# Designing an antibody Fv against ribonuclease VapC

The target was ribonuclease VapC from Bacteroidota: MAAEKIICDTDVIIDYFDTRKSRHEETRIILEQKIGFQHILISSITKMELISGANNKADLHKISKDINRFGVLLINPEINLRAIDLVQSYRLSHGLAIADAMIAATAIQTELKLFTYNIKDFKFISKLSLYKPE

The starting Fv, numbered sequentially along each chain, was: VH: QVQLVQSGAEVKKPGASVKVSCKASGYFFELHAINWMRQAPGQGLEWMGWIDHFLKETKYADKFQGRVTFTLDTSISTAYMELSRLRSDDTAVYYCARDSVIFPAILYWGQGTLVTVSS VL: DVVMTQSPLSLPVTLGQPASISCRSSQSLLYSNGINLLHWYLQKPGQSPQLLIYKASNRYSGVPDRFSGSGSGTDFTLKISRVEAEDVGVYYCMQNVQEPYTFGQGTKLEIK

Predicted starting complex, target first:
Amino acid sequence: MAAEKIICDTDVIIDYFDTRKSRHEETRIILEQKIGFQHILISSITKMELISGANNKADLHKISKDINRFGVLLINPEINLRAIDLVQSYRLSHGLAIADAMIAATAIQTELKLFTYNIKDFKFISKLSLYKPE
Amino acid sequence: QVQLVQSGAEVKKPGASVKVSCKASGYFFELHAINWMRQAPGQGLEWMGWIDHFLKETKYADKFQGRVTFTLDTSISTAYMELSRLRSDDTAVYYCARDSVIFPAILYWGQGTLVTVSS
Amino acid sequence: DVVMTQSPLSLPVTLGQPASISCRSSQSLLYSNGINLLHWYLQKPGQSPQLLIYKASNRYSGVPDRFSGSGSGTDFTLKISRVEAEDVGVYYCMQNVQEPYTFGQGTKLEIK
């Protein structure tokens, strides 16, 4: 079967690296065994969110090194226009955040599934496909 | 809006090589594998393999191993299939097609390229 | 290799009548949790193949609801409830559960 490429949301990546998170072991199995590191991508928004979590330069270096293994999907005009449309469509009805709109737009425009634990924040977006590890 | 546009028909002699191009548009070329199939006149479809830029992987069906080469030029969103040491039974229509990860099926097909191998 | 066997190979049908095409695989196409990696394509005269049914029973976008797929494991069926003139062509089943991906021999549907 052709290898499935998956965009991982920020919460998934945090749970993968932080051993104190309750979903850490579950997330490790999914990313390492079900998906595989070479098939994992993150949006530029997710990369910026992870980097923003650094408390000092040593943290920043460690975070940057740890996430360097993942492919990064950059924003282009089509992704940006999609995100604007999502905000127009879902901000008032569902409280769609700008960051989540950009992440969803990345997944929609690249035709890849999004893996997130925040299902409620994304499930209402009709053109978005969510990855279900089970 | 996804399109795969292939190069034109070719006539080759036995022993020669042929290189078929497949220009993609309407999607992120580097993120989705390109499959190659062929169909001899009046016959069914035969899978030749795939190439994936993102994974840096290429797979050839055993039947074609050693004679076929898949390459990509991402700067012009174009895939290439080269088949060497041509025989008369290599006469076929050759197709490129985009693999899908959302529902794992071959989904978008090029228009086909007739390659005729005659002495 | 997984051998895909279609029957019949030739299928003349009167307009408006149902049609049924069988596909049998030499190995199970069941991938996980009831998912069968068996797909149906139509190749109309002079055209490239087009996807009709994916994962045994799911109609691709824009495919009329007169087309349906069923089956699991090694035995699969494509049905057309009422054949129309535009349905003429060669129907292929295809598996991608393992490489090499393989196609059935094709079923040529014609209006008689």

All structures and binding outcomes here are computed predictions, not measurements.

## The VH loops around target Lys5 and Glu111

Under VH Phe54Asn, VH Val101Leu and VL Leu37Met, predicted binding was far worse than at the start. VH Phe54 had rested against target Lys5 and Leu41, VH Val101 had met target Glu4, and VL Leu37 had grazed target Met1. The variant could not be placed reliably, so the loss of aromatic packing was only one possible cause.

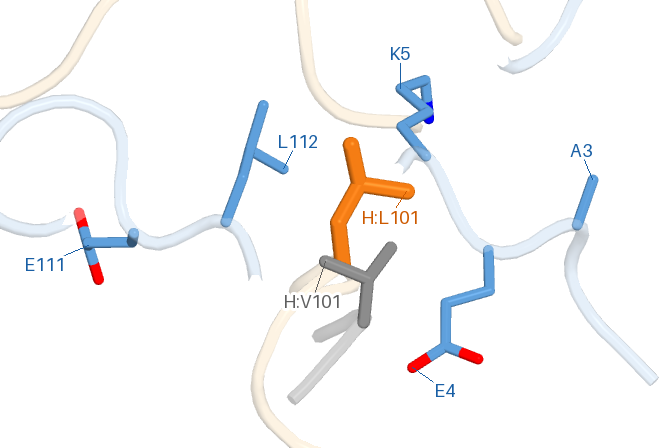
VH Val101Leu overlaid on the earlier pose, with the old side chain gray, the new one orange, and target Glu4, Lys5 and Leu112 blue. Dashes in these pictures mark polar contacts in a single prediction; the text counts only contacts that most of the models share.

The next step, VH His32Phe with VH Leu55Val, was predicted to fall far short of the starting design. VH His32 had hydrogen-bonded to the backbone of target Thr110 and touched Glu111, while VH Leu55 had lain against target Lys5, Gln38 and His39. No dependable pose emerged, but phenylalanine cannot make that bond, and valine has less reach than leucine.

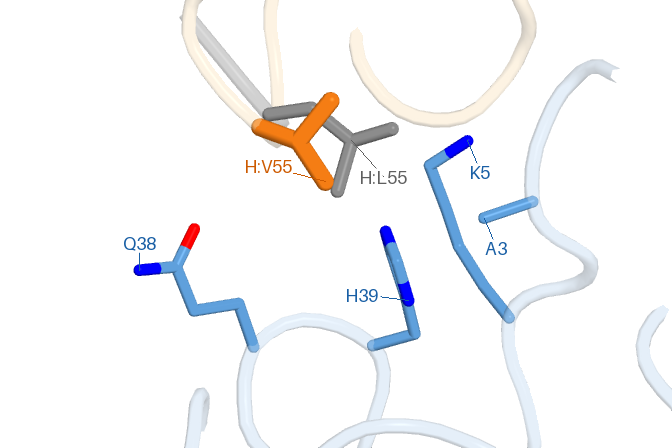
VH Leu55Val beside target Lys5, Gln38 and His39.

Carrying VH His32Phe and VH Pro104Leu, the binder was severely impaired in modelled binding. VH Pro104 had contacted target Met1, and the new arrangement was uncertain. The mutation shared with the previous step cast suspicion on losing the histidine.

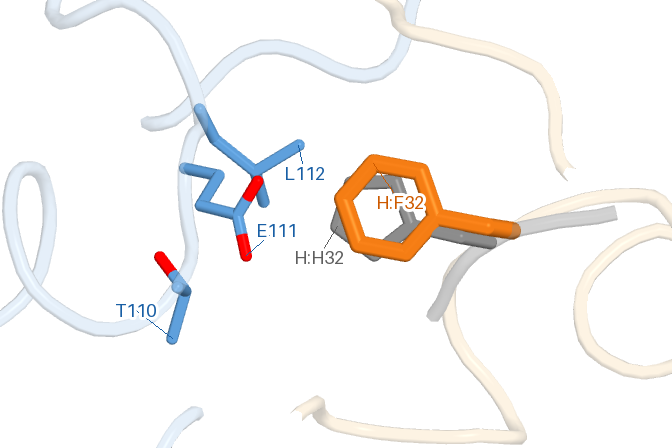
VH His32Phe beside target Thr110, Glu111 and Leu112.

Under VH His32Leu and VH Ile102Trp, computed binding was much worse. Both original residues had leaned on target Glu111. Leucine offers no side-chain hydrogen bond, and tryptophan may have been too bulky, though there was no trustworthy pose to check.

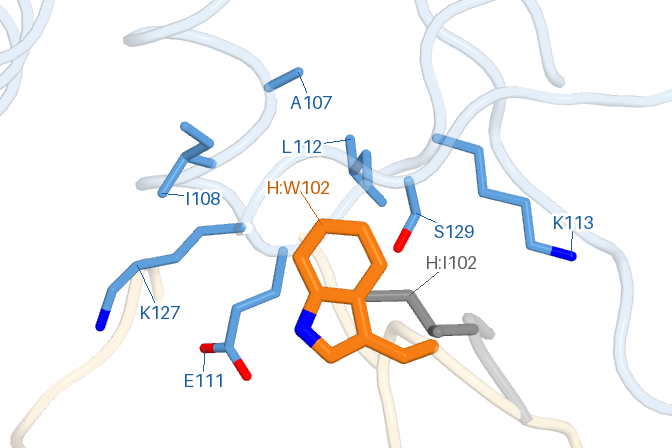
VH Ile102Trp overlaid on the earlier pose, near target Glu111, Lys113 and Ser129.

VH Phe54Ile with VL Leu37Val was predicted to underperform the start by a wide margin. The new contacts were unresolved. Isoleucine kept VH position 54 hydrophobic, so the flat ring may have mattered against target Lys5 and Leu41, although the shorter VL side chain near target Met1 could also have contributed.

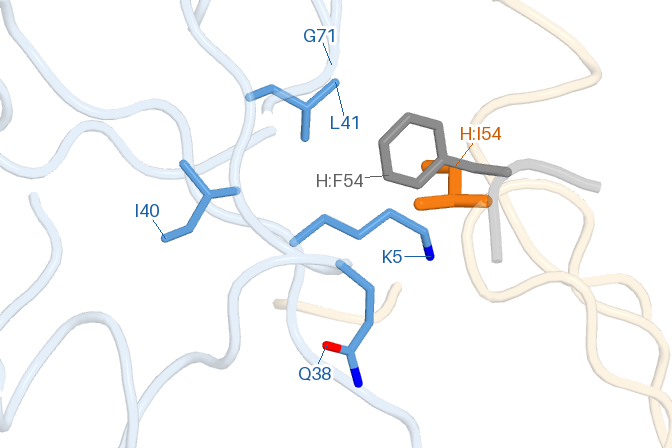
VH Phe54Ile overlaid on the earlier pose, near target Lys5 and Leu41.

Carrying VH Phe54Tyr and VH Val101Ile, the Fv was expected to bind far less well. The additions were small: a hydroxyl on the ring beside target Lys5 and Leu41, and a carbon beside target Glu4. Without a reliable pose, contacts could not explain so large a drop.

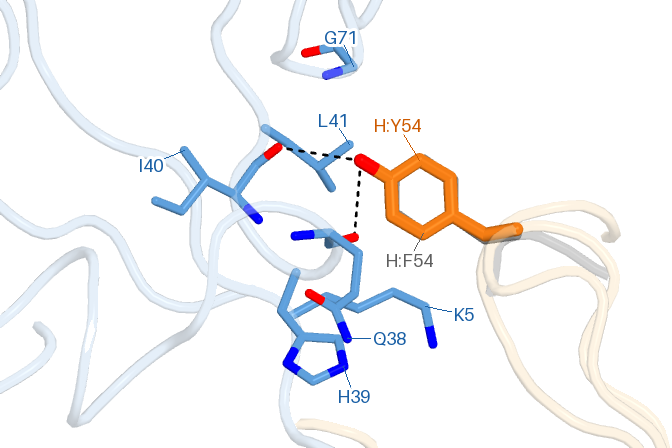
VH Phe54Tyr beside target Lys5, Ile40 and Leu41.

Under VH His32Ile and VL Val97Thr, predicted binding fell steeply. The complex was again uncertain. Since VL Val97 had only brushed target Met1, losing the histidine's bond to target Thr110 seemed the likelier cause.

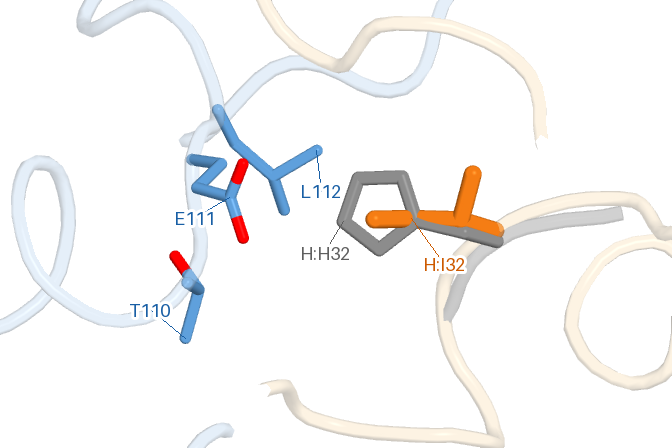
VH His32Ile overlaid on the earlier pose, near target Thr110 and Glu111.

VH His32Tyr with VH Val101Asn trailed the start badly in computed binding. Both new side chains can form hydrogen bonds, yet no clear pose replaced the old contacts with target Thr110, Glu111 and Glu4. A polar group probably also needed the right reach and direction.

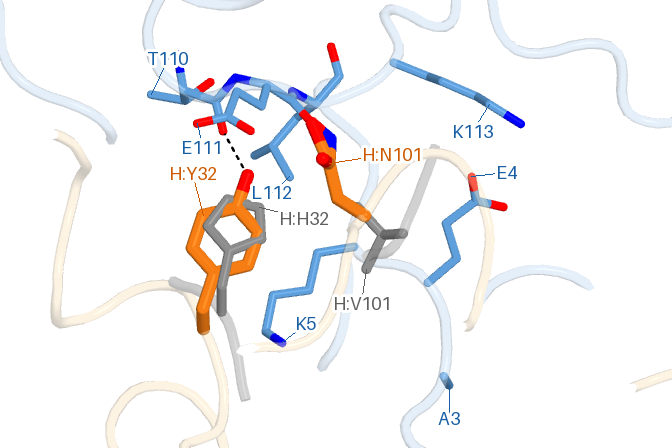
VH Val101Asn and VH His32Tyr near target Glu4, Lys5, Thr110 and Glu111.

Carrying VH Asp52Gln and VH Phe54Ile, the binder was greatly weakened in the prediction. VH Asp52 had formed a salt bridge with target Lys5, which neutral glutamine cannot do, and the ring against that lysine was gone too. The variant's placement was doubtful, and either loss could have mattered.

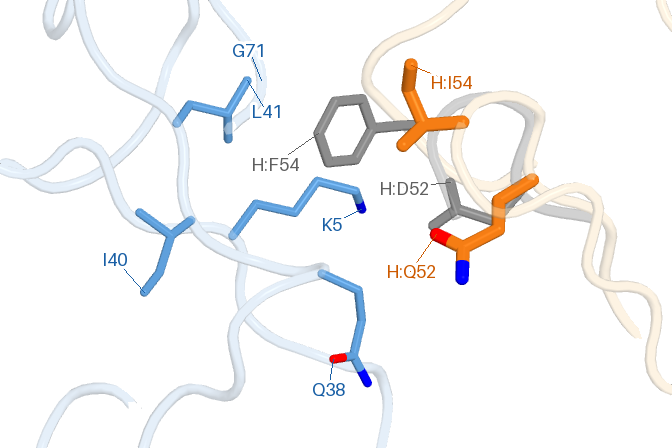
VH Phe54Ile and VH Asp52Gln overlaid on the earlier pose, near target Lys5 and Leu41.

Under VH Phe54Tyr and VH Arg98Asn, modelled binding was far poorer. No convincing pose resulted, but asparagine lacks the length and charge with which VH Arg98 had paired with target Glu111. The starting Fv remained the best design so far.

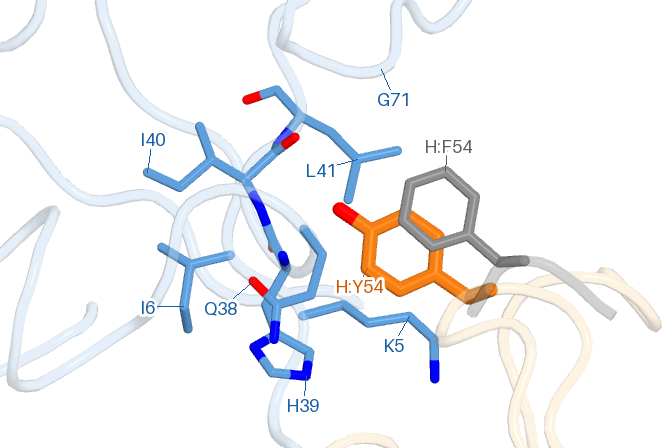
VH Phe54Tyr overlaid on the earlier pose, near target Lys5, Ile40 and Leu41.

## CDR-H3 and the target's N-terminal loop

The set VH His53Tyr, VH Val101Gln and VL Tyr60Glu was predicted to outperform the start by a wide margin, and all three mutations were carried forward. Where valine had touched target Glu4, VH Gln101 hydrogen-bonded to the backbone of target Lys5 and packed against Lys5 and Leu112. Its amide plausibly made a bond that leucine and isoleucine could not form and asparagine could not reach. The other two positions had no lasting target contact before or after, but this step did not isolate the glutamine's effect.

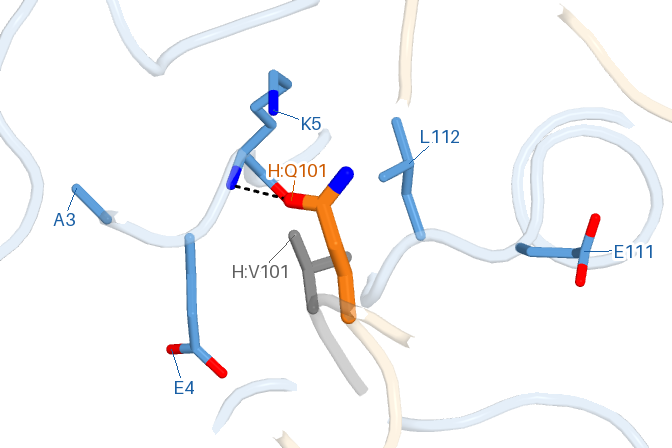
VH Val101Gln beside target Glu4, Lys5 and Leu112.

Carrying VH Pro104Leu and VL Leu30Val as well, the binder improved in predicted binding and became the best design so far. VH Leu104 kept proline's contact with target Met1 and extended to Glu4, perhaps through its longer, more flexible side chain. VH Ile102 gained contact with target Lys113, while VH Gln101 stopped packing against target Lys5 but kept its hydrogen bond. VL position 30 had no consistent target contact in either form. The result suggested that VH His32Phe had been the problem when paired with VH Pro104Leu earlier, although the background now differed.

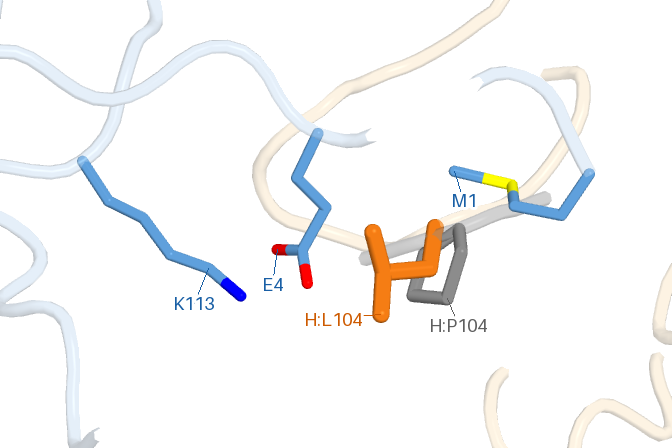
VH Pro104Leu beside target Met1, Glu4 and Lys113.

## The surfaces around target Leu41, Thr110 and Ser129

Under VH Phe54Asn and VH Arg98Asn, computed binding was far worse than for the best design so far. VH Asn54 still touched target Lys5 but no longer Leu41. VH Asn98 lost the salt bridge to target Glu111 and found no other stable partner on the target. A hydrophobic contact and a charge pair vanished together, so their costs could not be separated.

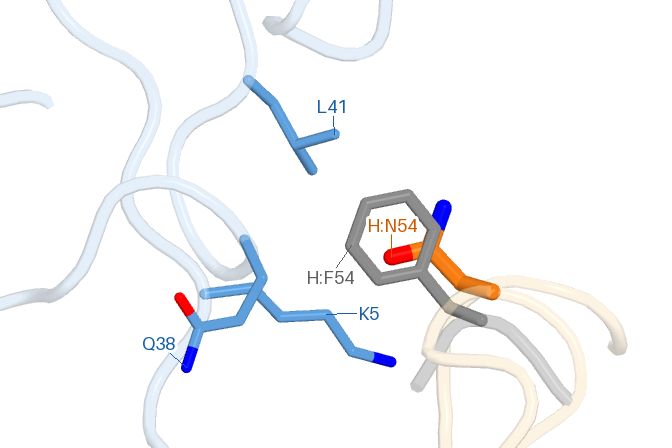
VH Phe54Asn beside target Lys5, Gln38 and Leu41.

VH Phe28Tyr, VH Phe54Met and VH Ile102His together underperformed the best design so far in predicted binding. VH Tyr28 stayed against target Gln109 and Thr110 and added a hydrogen bond to Asn76, while VH Met54 kept target Lys5 and Leu41 and added His39. VH His102 hydrogen-bonded to target Ser129 but gave up isoleucine's packing against Glu111, Leu112 and Lys113. That loss may have outweighed the new bonds, which must compete with water.

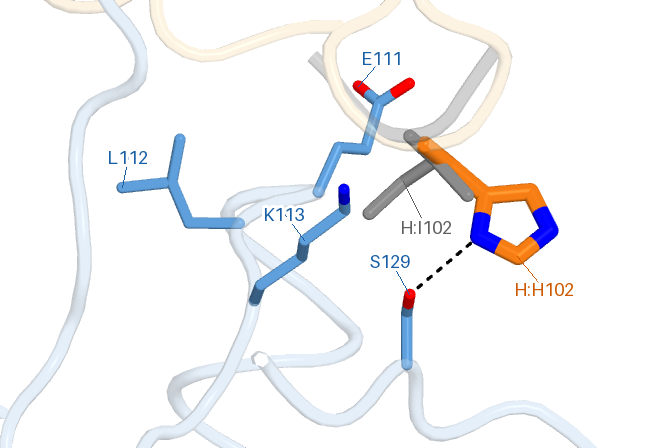
VH Ile102His beside target Glu111, Leu112, Lys113 and Ser129.

Carrying VH Phe54Tyr, VH Ile102Asn and VH Leu104Ile, the Fv was heavily impaired in modelled binding. VH Tyr54 retained the ring's contacts and added a hydrogen bond to the backbone of target Ile40. However, VH Asn102 touched only target Lys113, and VH Ile104 lost hold of target Met1 and Glu4. VH Gln101 exchanged its bond to target Lys5 and its contact with Leu112 for packing against Glu111. A small polar residue and a β-branched one may together have unsettled CDR-H3.

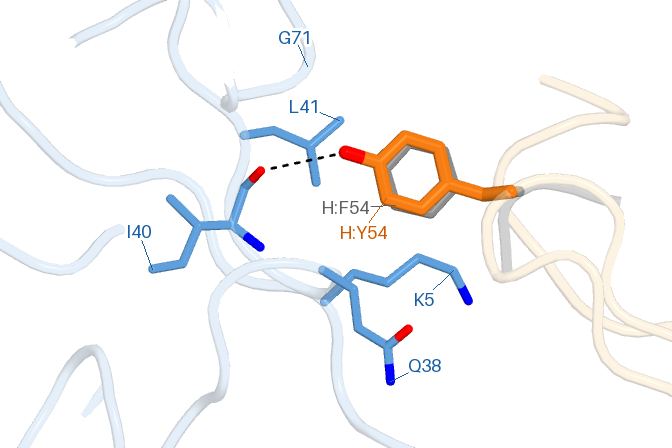
VH Phe54Tyr beside target Lys5, Ile40 and Leu41.

Under VH Leu31Asp, VH Leu104Tyr and VL Val97Tyr, binding was predicted to be much worse. VH Leu31 had nestled against target Leu73 and Thr110, with its backbone hydrogen-bonded to target Lys5. Aspartate would bring charge to that largely nonpolar contact, and the tyrosines might crowd target Met1, but the pose was too uncertain to confirm either idea.

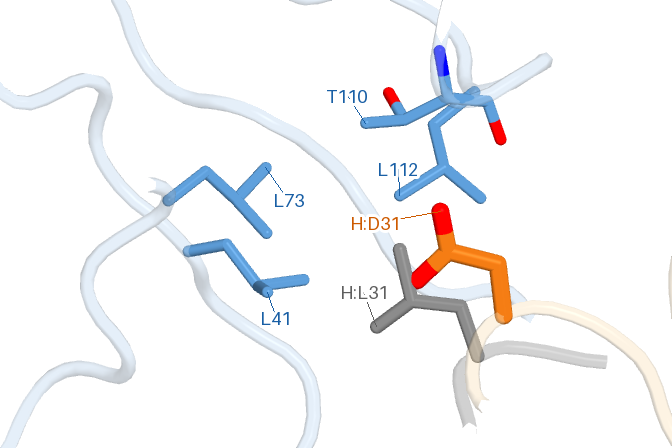
VH Leu31Asp overlaid on the earlier pose, near target Leu41, Leu73 and Thr110.

## The whole interface

The best design overall combined VH His53Tyr, Val101Gln and Pro104Leu with VL Leu30Val and Tyr60Glu, and was predicted to bind far better than the start, through a confidently modelled interface: VH: QVQLVQSGAEVKKPGASVKVSCKASGYFFELHAINWMRQAPGQGLEWMGWIDYFLKETKYADKFQGRVTFTLDTSISTAYMELSRLRSDDTAVYYCARDSQIFLAILYWGQGTLVTVSS VL: DVVMTQSPLSLPVTLGQPASISCRSSQSLVYSNGINLLHWYLQKPGQSPQLLIYKASNRESGVPDRFSGSGSGTDFTLKISRVEAEDVGVYYCMQNVQEPYTFGQGTKLEIK

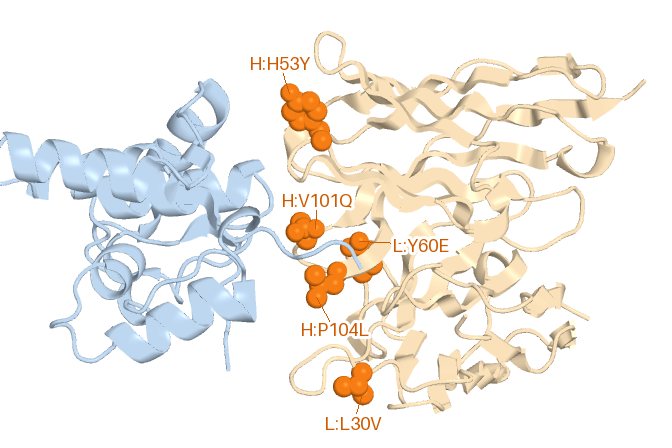
The final complex, with the target pale blue, the binder pale orange and the side chains that differ from the start as orange spheres.

The predictions favored a binder with complementary charges, VH Asp52 for target Lys5 and VH Arg98 for target Glu111. They also favored polar side chains that reached the target's backbone, with VH His32 bonding to Thr110 and VH Gln101 to Lys5. Hydrophobic residues surrounded these: VH Phe28 on target Gln109 and Thr110, VH Leu31 on target Leu73, VH Phe54 and Leu55 around target Lys5, VH Ile102 along target Glu111 to Lys113, and VH Leu104 on target Met1 and Glu4.

The predictions disfavored designs that removed either salt bridge, replaced VH His32 or Phe54, put charge at VH position 31, or traded the packing of VH Ile102 for a polar or bulky side chain. Because mutations always came in groups, each of these preferences remained an inference.